The target is 1,4-dihydroxy-6-naphthoate synthase from Eubacteriales.

Target sequence: MYDDLYCKVFVDTDMDYEKLFALLINCIDGKKEAVNYIITEWCDISVQKNKEYNVEQYLLDSTDFLYWKYYLDIEPHNIEESQYIKNIANLLSCLKGCCKGVIIACDFEDEVNGMM

Starting minibinder: SRRTLLRGRATADAFGRNPDENARPLLRLVADPEYQGNFSERSVADPESLAGQARAVAGGDPKLTRRILNLLKAYLRNRIGVALAAL

All structures and outcomes here are computed predictions, and none has been measured in the lab.

## Mutant 1: A12V and R24E

Q: The binder's A12, in helix 1, has no stable contact with the target. Its R24, in helix 2, lies against target E52 and hydrogen-bonds to target N50 and the backbone of target L66. What do A12V and R24E do?

A: The mutant ranks about level with the starting design, which remains the baseline. V12 makes no lasting contact, and E24 gives up the hydrogen bonds while placing a negative charge near target E52. The contacts don't explain why this is tolerated.

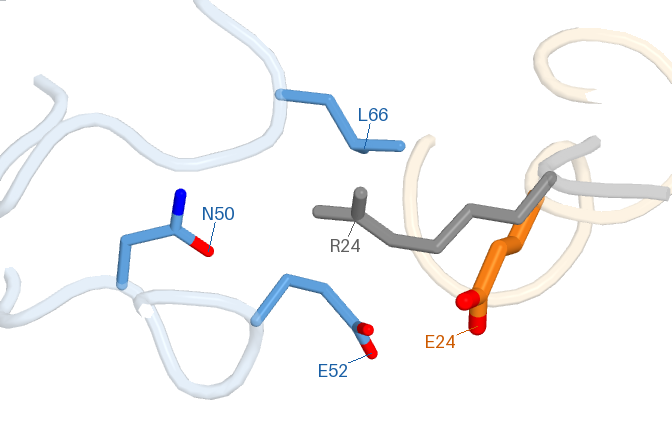
R24E with target N50, E52 and L66, showing the old side chain in gray, the new one in orange and target residues in blue. The close-ups each come from a single predicted structure, whose polar contacts are dashed; the text goes by what most predictions agree on, which may be fewer bonds.

## Mutant 2: R17E

Q: The binder's R17 sits in helix 1 without a regular partner on the target. What happens when R17E reverses its charge?

A: The mutant is a better predicted binder and becomes the baseline. E17 has no regular partner either, and the binder's R67 loses its salt bridge to target E75, so the contacts leave the gain unexplained.

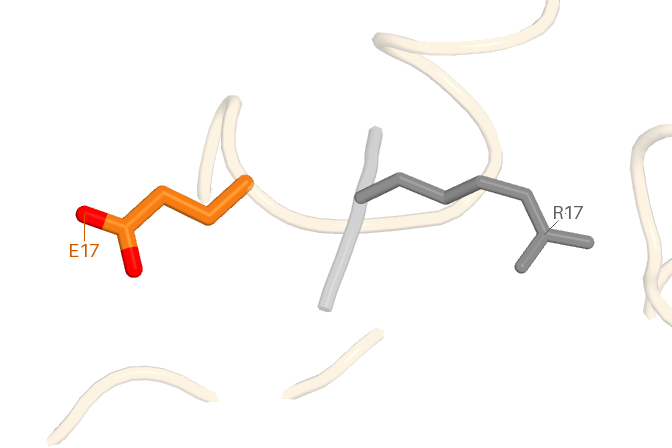
R17E, with no target residue near enough to draw.

## Mutant 3: R24E

Q: In this baseline, the binder's R24 hydrogen-bonds to target N50 and rests against target E52, forming a salt bridge with it. How does R24E fare alone?

A: It ranks lower and is dropped. The mutant has no reliable placement on the target. Turning an attraction to target E52 into a repulsion may hurt, though mutant 1 suggests that the cost depends on the surrounding sequence.

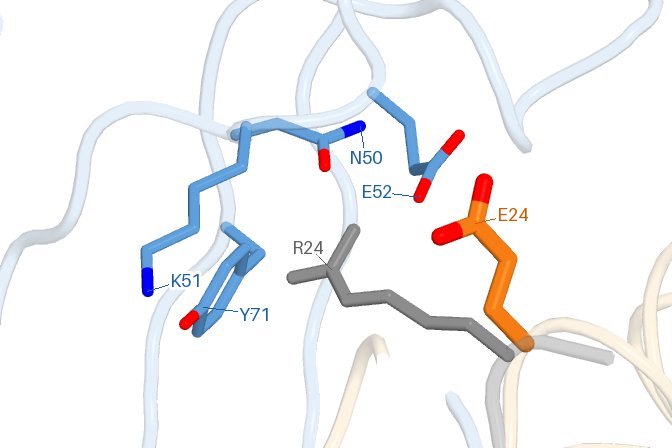
R24E laid onto the baseline's pose, with target N50, K51, E52 and Y71.

## Mutant 4: F15Q, D20K and A74N

Q: On the binder, F15 in helix 1 has no lasting target contact, and A74 in helix 5 sits against target A105. D20, in helix 2, forms a salt bridge with target K8 and lies near the like-charged target D73. What comes of F15Q, D20K and A74N?

A: Predicted binding is much weaker, and the baseline stays. No dependable bound structure emerges. K20 could repel target K8, and N74 could crowd a spot suited to alanine, but neither edit is tested alone.

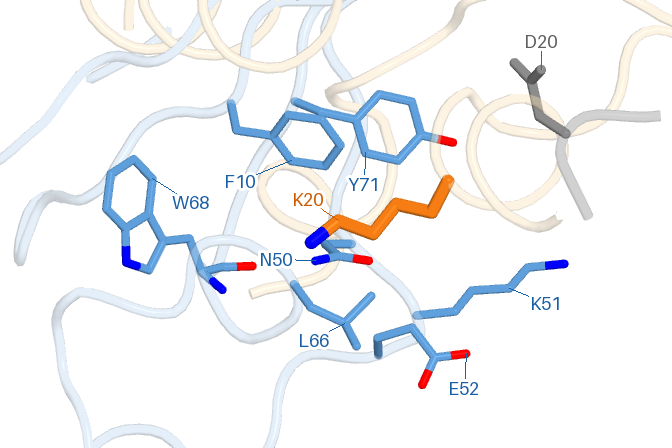
D20K laid onto the baseline's pose, with target residues including F10, N50, E52 and L66.

## Mutant 5: R7E, A12V and R24E

Q: Neither R7 nor A12, in the binder's helix 1, touches the target consistently, while its R24 still engages target N50 and E52. What if R7E, A12V and R24E come together?

A: The mutant ranks higher, and all three edits join R17E in the baseline. E7 and V12 make no stable contact, and E24 rests against target E52 despite their like charges. The binder shifts: its L6 meets target Y37 and its R67 regains target E75, while its N70 and L71 lose their packing with target A105 and K8, respectively. The new placement may offset the repulsion, but no single edit can take the credit.

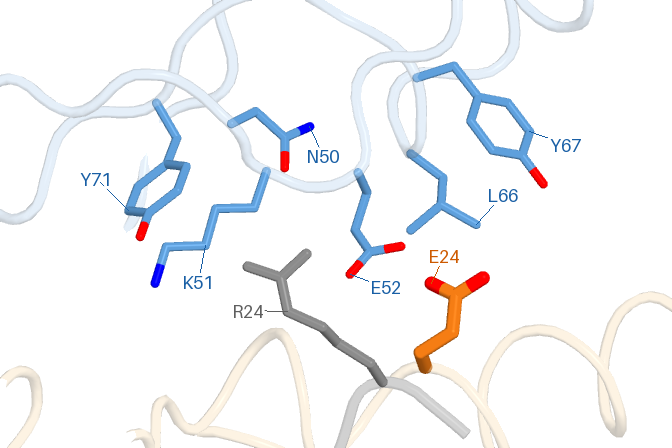
R24E with target N50, K51, E52, L66, Y67 and Y71.

## Mutant 6: T65A

Q: The binder's T65 belongs to helix 5 but has no persistent target contact. Does trimming it with T65A matter?

A: The result is a poorer predicted binder, so T65 stays. The alanine has no persistent contact either, yet the binder moves. Its N78 trades a backbone hydrogen bond to target T63 and contact with target F65 for contact with target I103, and its R79 gains a salt bridge to target D64. Threonine may help set how this helix meets the target.

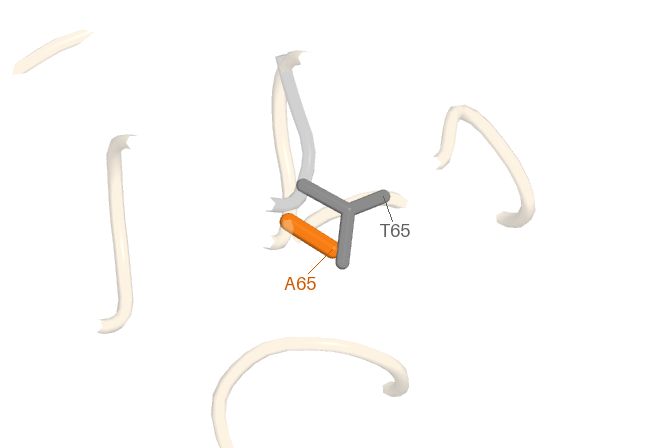
T65A, with no target residue within drawing range.

## Mutant 7: G60S

Q: G60 lies in a binder loop, with no stable target contact. What does adding a small polar side chain through G60S do?

A: Predicted binding is essentially unchanged, and the baseline keeps glycine. The pose shifts, but S60 finds no lasting partner. The loop apparently has room for either residue.

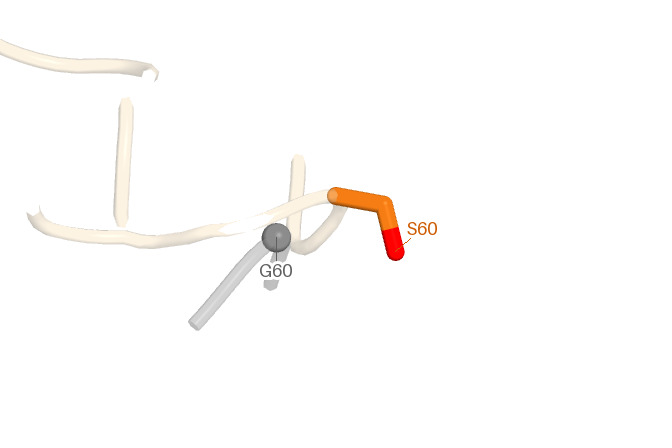
G60S, with no target residue close enough to show.

## Mutant 8: D20E, E24A and R79F

Q: In the binder's helix 2, D20 pairs with target K8 and E24 touches target E52. In helix 5, R79 forms a salt bridge with target D61, hydrogen-bonds to the backbone of target T63 and leans on target D64. How do D20E, E24A and R79F play out?

A: This mutant ranks far lower and is set aside. Its position on the target is uncertain. R79F is a plausible cause, since phenylalanine offers this acidic loop neither positive charge nor side-chain hydrogen bonds, but the other edits may contribute.

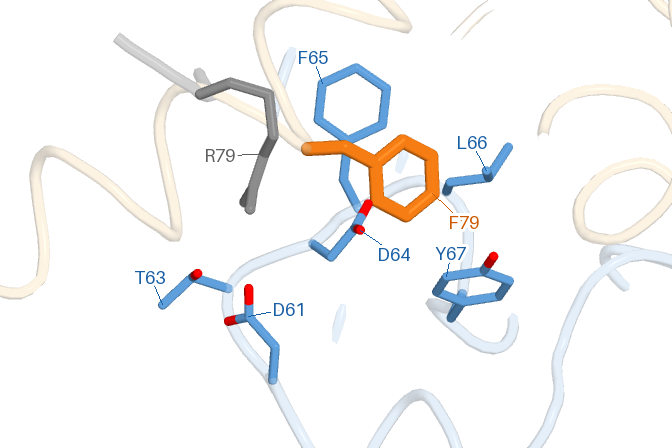
R79F laid onto the baseline's pose, with target residues including D61, T63 and D64.

## Mutant 9: L27F, E41S and T65P

Q: The binder's L27, in helix 2, touches target L66, while its E41 in helix 4 and T65 in helix 5 lack regular partners. What is the effect of L27F, E41S and T65P?

A: The mutant is predicted to bind far more weakly, so the baseline holds. There is no trustworthy pose to inspect. Proline lacks the backbone hydrogen that helices use for bonding and may distort helix 5, while the bulkier F27 may fit poorly against target L66.

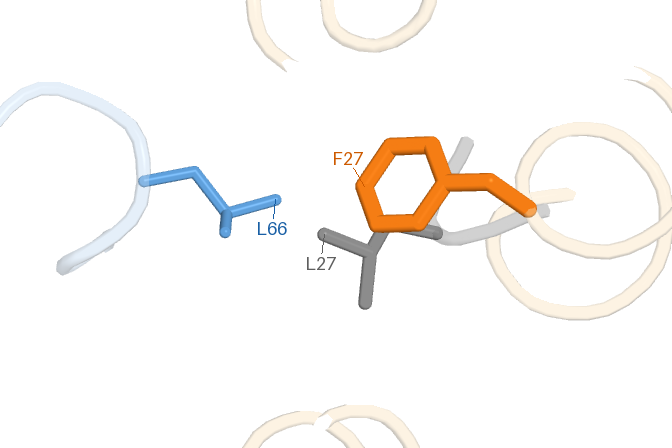
L27F beside target L66.

## Mutant 10: L6S, R9N and A74K

Q: In the binder's helix 1, L6 rests on target Y37 and R9 forms a salt bridge with target D73. Its A74 touches target A105. Where do L6S, R9N and A74K lead?

A: They give a much poorer predicted binder and are discarded. The complex cannot be modelled with confidence. A long, charged lysine may not fit where alanine sat, although changes to both helix 1 contacts cloud the picture.

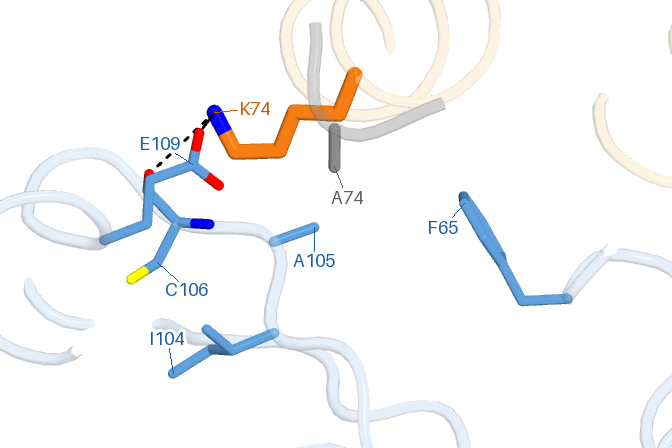
A74K with target F65, I104, A105, C106 and E109.

## Mutant 11: Y75I and R79K

Q: The binder's Y75, in helix 5, hydrogen-bonds to target D64 and lies across target D64, F65 and L66. One turn along, R79 engages target D61, T63 and D64. What follows from Y75I and R79K?

A: The design ranks much lower, and neither edit is kept. No clear binding mode appears. Isoleucine lacks tyrosine's ring and hydroxyl, and lysine keeps arginine's charge without its broad hydrogen-bonding head. This target loop probably needs more than generic hydrophobicity and positive charge.

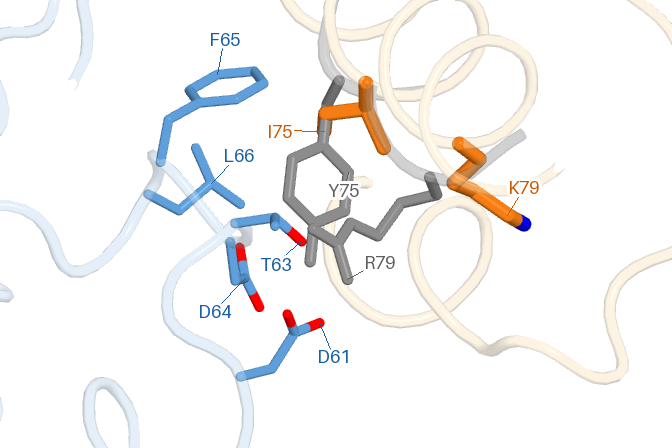
Y75I and R79K with target D61, T63, D64, F65 and L66.

## Mutant 12: R9E

Q: The binder's R9 pairs with target D73 from helix 1. What does the charge reversal R9E do?

A: Predicted binding weakens, and the baseline keeps R9. E9 has no stable contact, the pose shifts, and the binder's L6 leaves target Y37. A negative charge may push helix 1 away from target D73 with nothing gained in return.

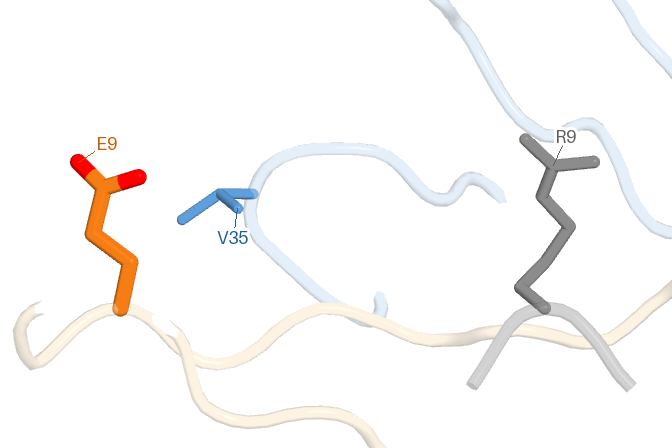
R9E with target V35, the old binder laid onto the new pose.

## Mutant 13: R9Y, R66K and A74M

Q: The binder's R9 pairs with target D73. In its helix 5, R66 forms a salt bridge with target D107 and A74 touches target A105. How does the design respond to R9Y, R66K and A74M?

A: It ranks far lower, leaving the baseline in place. Its docking is too uncertain to read. Asparagine, lysine and now methionine at binder position 74 all accompany large drops, which suggests limited room there, though each comes with other edits.

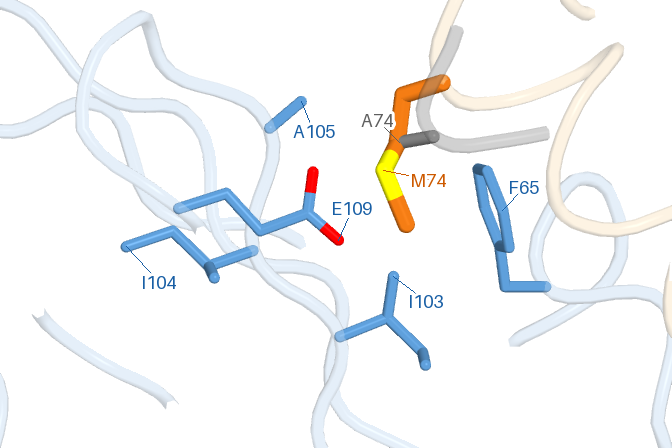
A74M with target F65, I103, I104, A105 and E109.

## Mutant 14: R9W and P47M

Q: The binder's R9 has its salt bridge to target D73, while its P47, in helix 4, has no lasting target contact. What about R9W with P47M?

A: The mutant is predicted to bind far more tightly and becomes the baseline. Neither new side chain touches the target consistently, but the binder repositions. In helix 4, R42 reaches target Y67, and D46 meets target L66 while nearing the like-charged target D64. The binder's E24 escapes the repulsion of target E52, its L6 leaves target Y37, and its R66 loses packing against target D107 but keeps the salt bridge.

Removing proline may let helix 4 settle against the target, though the two edits cannot be separated. The salt bridge at position 9 appears dispensable in this pose.

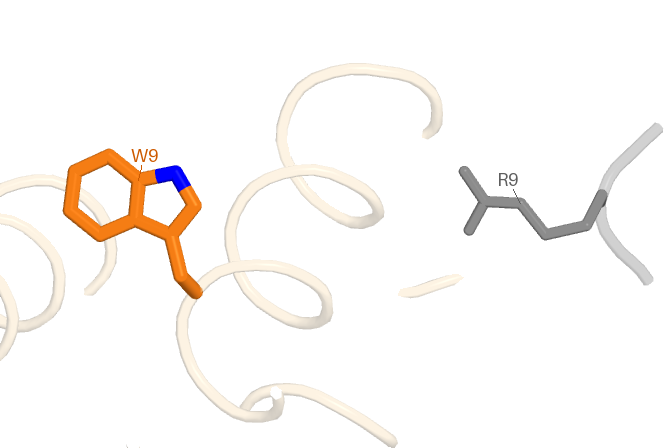
R9W, the old binder laid onto the new pose, with no target residue near enough to draw.

## Mutant 15: R42E, K63E and L71Q

Q: The binder's R42, in helix 4, rests on target Y67. In its helix 5, K63 touches target D4, and L71 nestles against target F10 and F65. What do R42E, K63E and L71Q bring?

A: This is a far poorer predicted binder, and the edits are dropped. E42 hydrogen-bonds to target Q57, and E63 puts a negative charge beside target D4. Q71 hydrogen-bonds to target K8 and still touches target F10, but loses target F65. The new hydrogen bonds probably cannot repay the repulsion and the loss of hydrophobic packing.

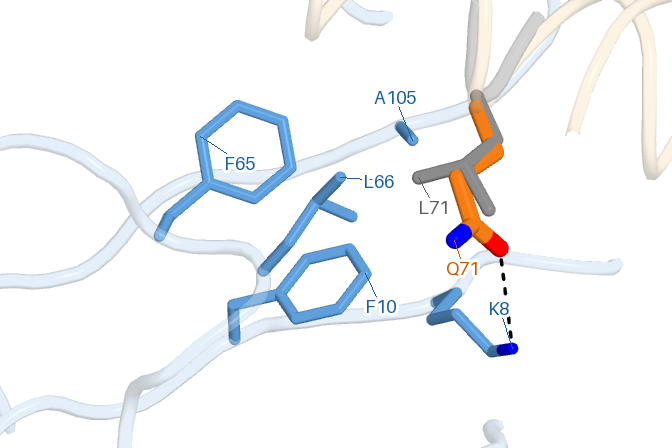
L71Q with target K8, F10, F65, L66 and A105.

## Mutant 16: R67Y, K73F and R77A

Q: Along the binder's helix 5, R67 forms salt bridges with target D4 and E75 and lies against target Y6. K73 pairs with target E109, and R77 with target E109 and D110. What happens with R67Y, K73F and R77A?

A: Predicted binding falls sharply, and the baseline stands. No convincing bound arrangement is found. None of the replacements can form a salt bridge, so lost charge pairing is the likely cause, with each edit's share unknown.

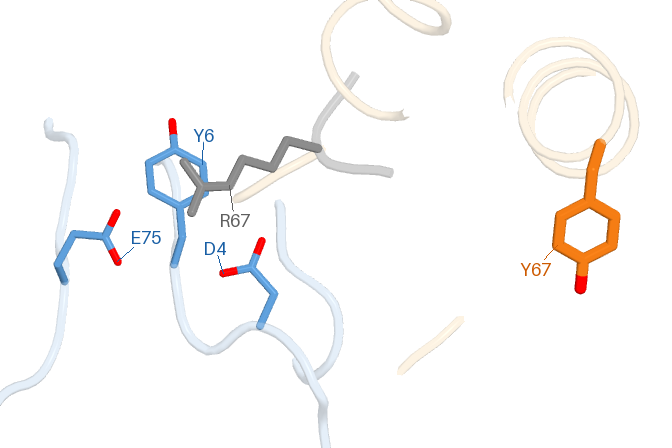
R67Y laid onto the baseline's pose, with target D4, Y6 and E75.

## Mutant 17: E7R, D46A and R55E

Q: The binder's E7 in helix 1 and R55 in helix 4 lack regular partners. Its D46, also in helix 4, touches target L66 and Y67, hydrogen-bonds to the latter and sits near the like-charged target D64. How do E7R, D46A and R55E compare?

A: The ranking is about the same, so the baseline is retained. A46 only grazes target L66, and R7 and E55 make no stable contact. Relief from repulsion may balance the lost hydrogen bond and packing.

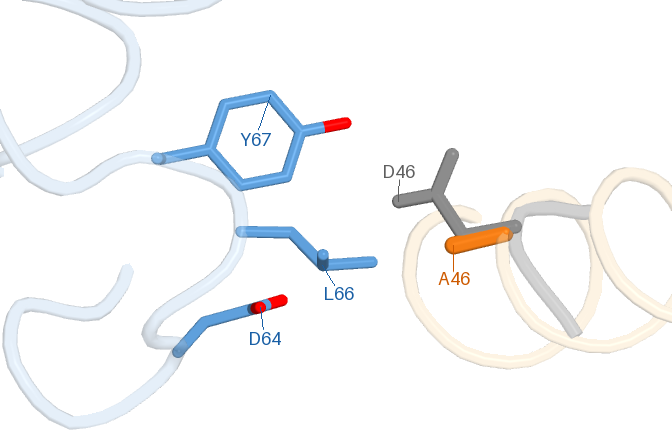
D46A with target D64, L66 and Y67.

## What this target wants

The best design overall is mutant 14, which carries R7E, R9W, A12V, R17E, R24E and P47M. It ranks far higher than the start, and its interface is predicted with confidence.

Final sequence: SRRTLLEGWATVDAFGENPDENAEPLLRLVADPEYQGNFSERSVADMESLAGQARAVAGGDPKLTRRILNLLKAYLRNRIGVALAAL

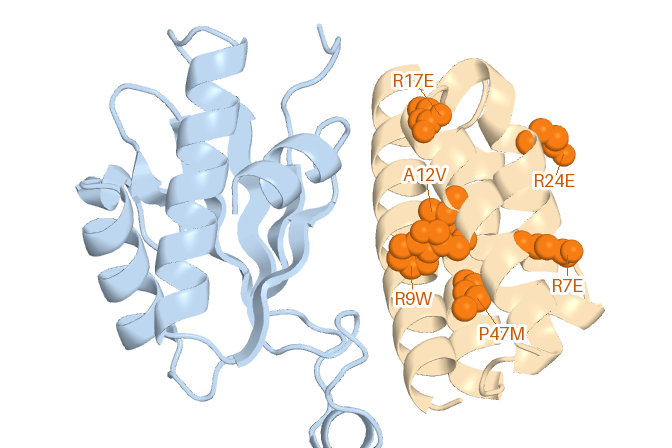
The final complex, with the target in pale blue, the binder in pale orange and side chains that differ from the start as orange spheres.

The predictions favor an interface carried by the binder's helix 5, whose sequence is unchanged from the start. At its center, they favor hydrophobic L71 against target F10 and F65, small A74 against target F65 and A105, and aromatic Y75 across target D64, F65 and L66. The binder's N70 and N78 add hydrogen bonds to target D107 and the backbone of target T63, respectively.

Around that center, they favor positive side chains facing the target's acids: binder K63 near target D4, R66 with target D107, R67 with target D4 and E75, K73 with target E109, R77 with target E109 and D110, and R79 with target D61 and D64. Helix 4 adds contact with target L66 and Y67, although the binder's D46 seems replaceable.

The predictions disfavor stripping or reversing those positive charges, enlarging binder position 74, making 71 polar, swapping Y75 and R79 for isoleucine and lysine, or replacing T65 with alanine or proline. Most of these warnings rest on combined edits. The predicted gains come largely with edits at positions lacking stable target contact, which favors preserving helix 5 while varying the residues that may influence how it sits.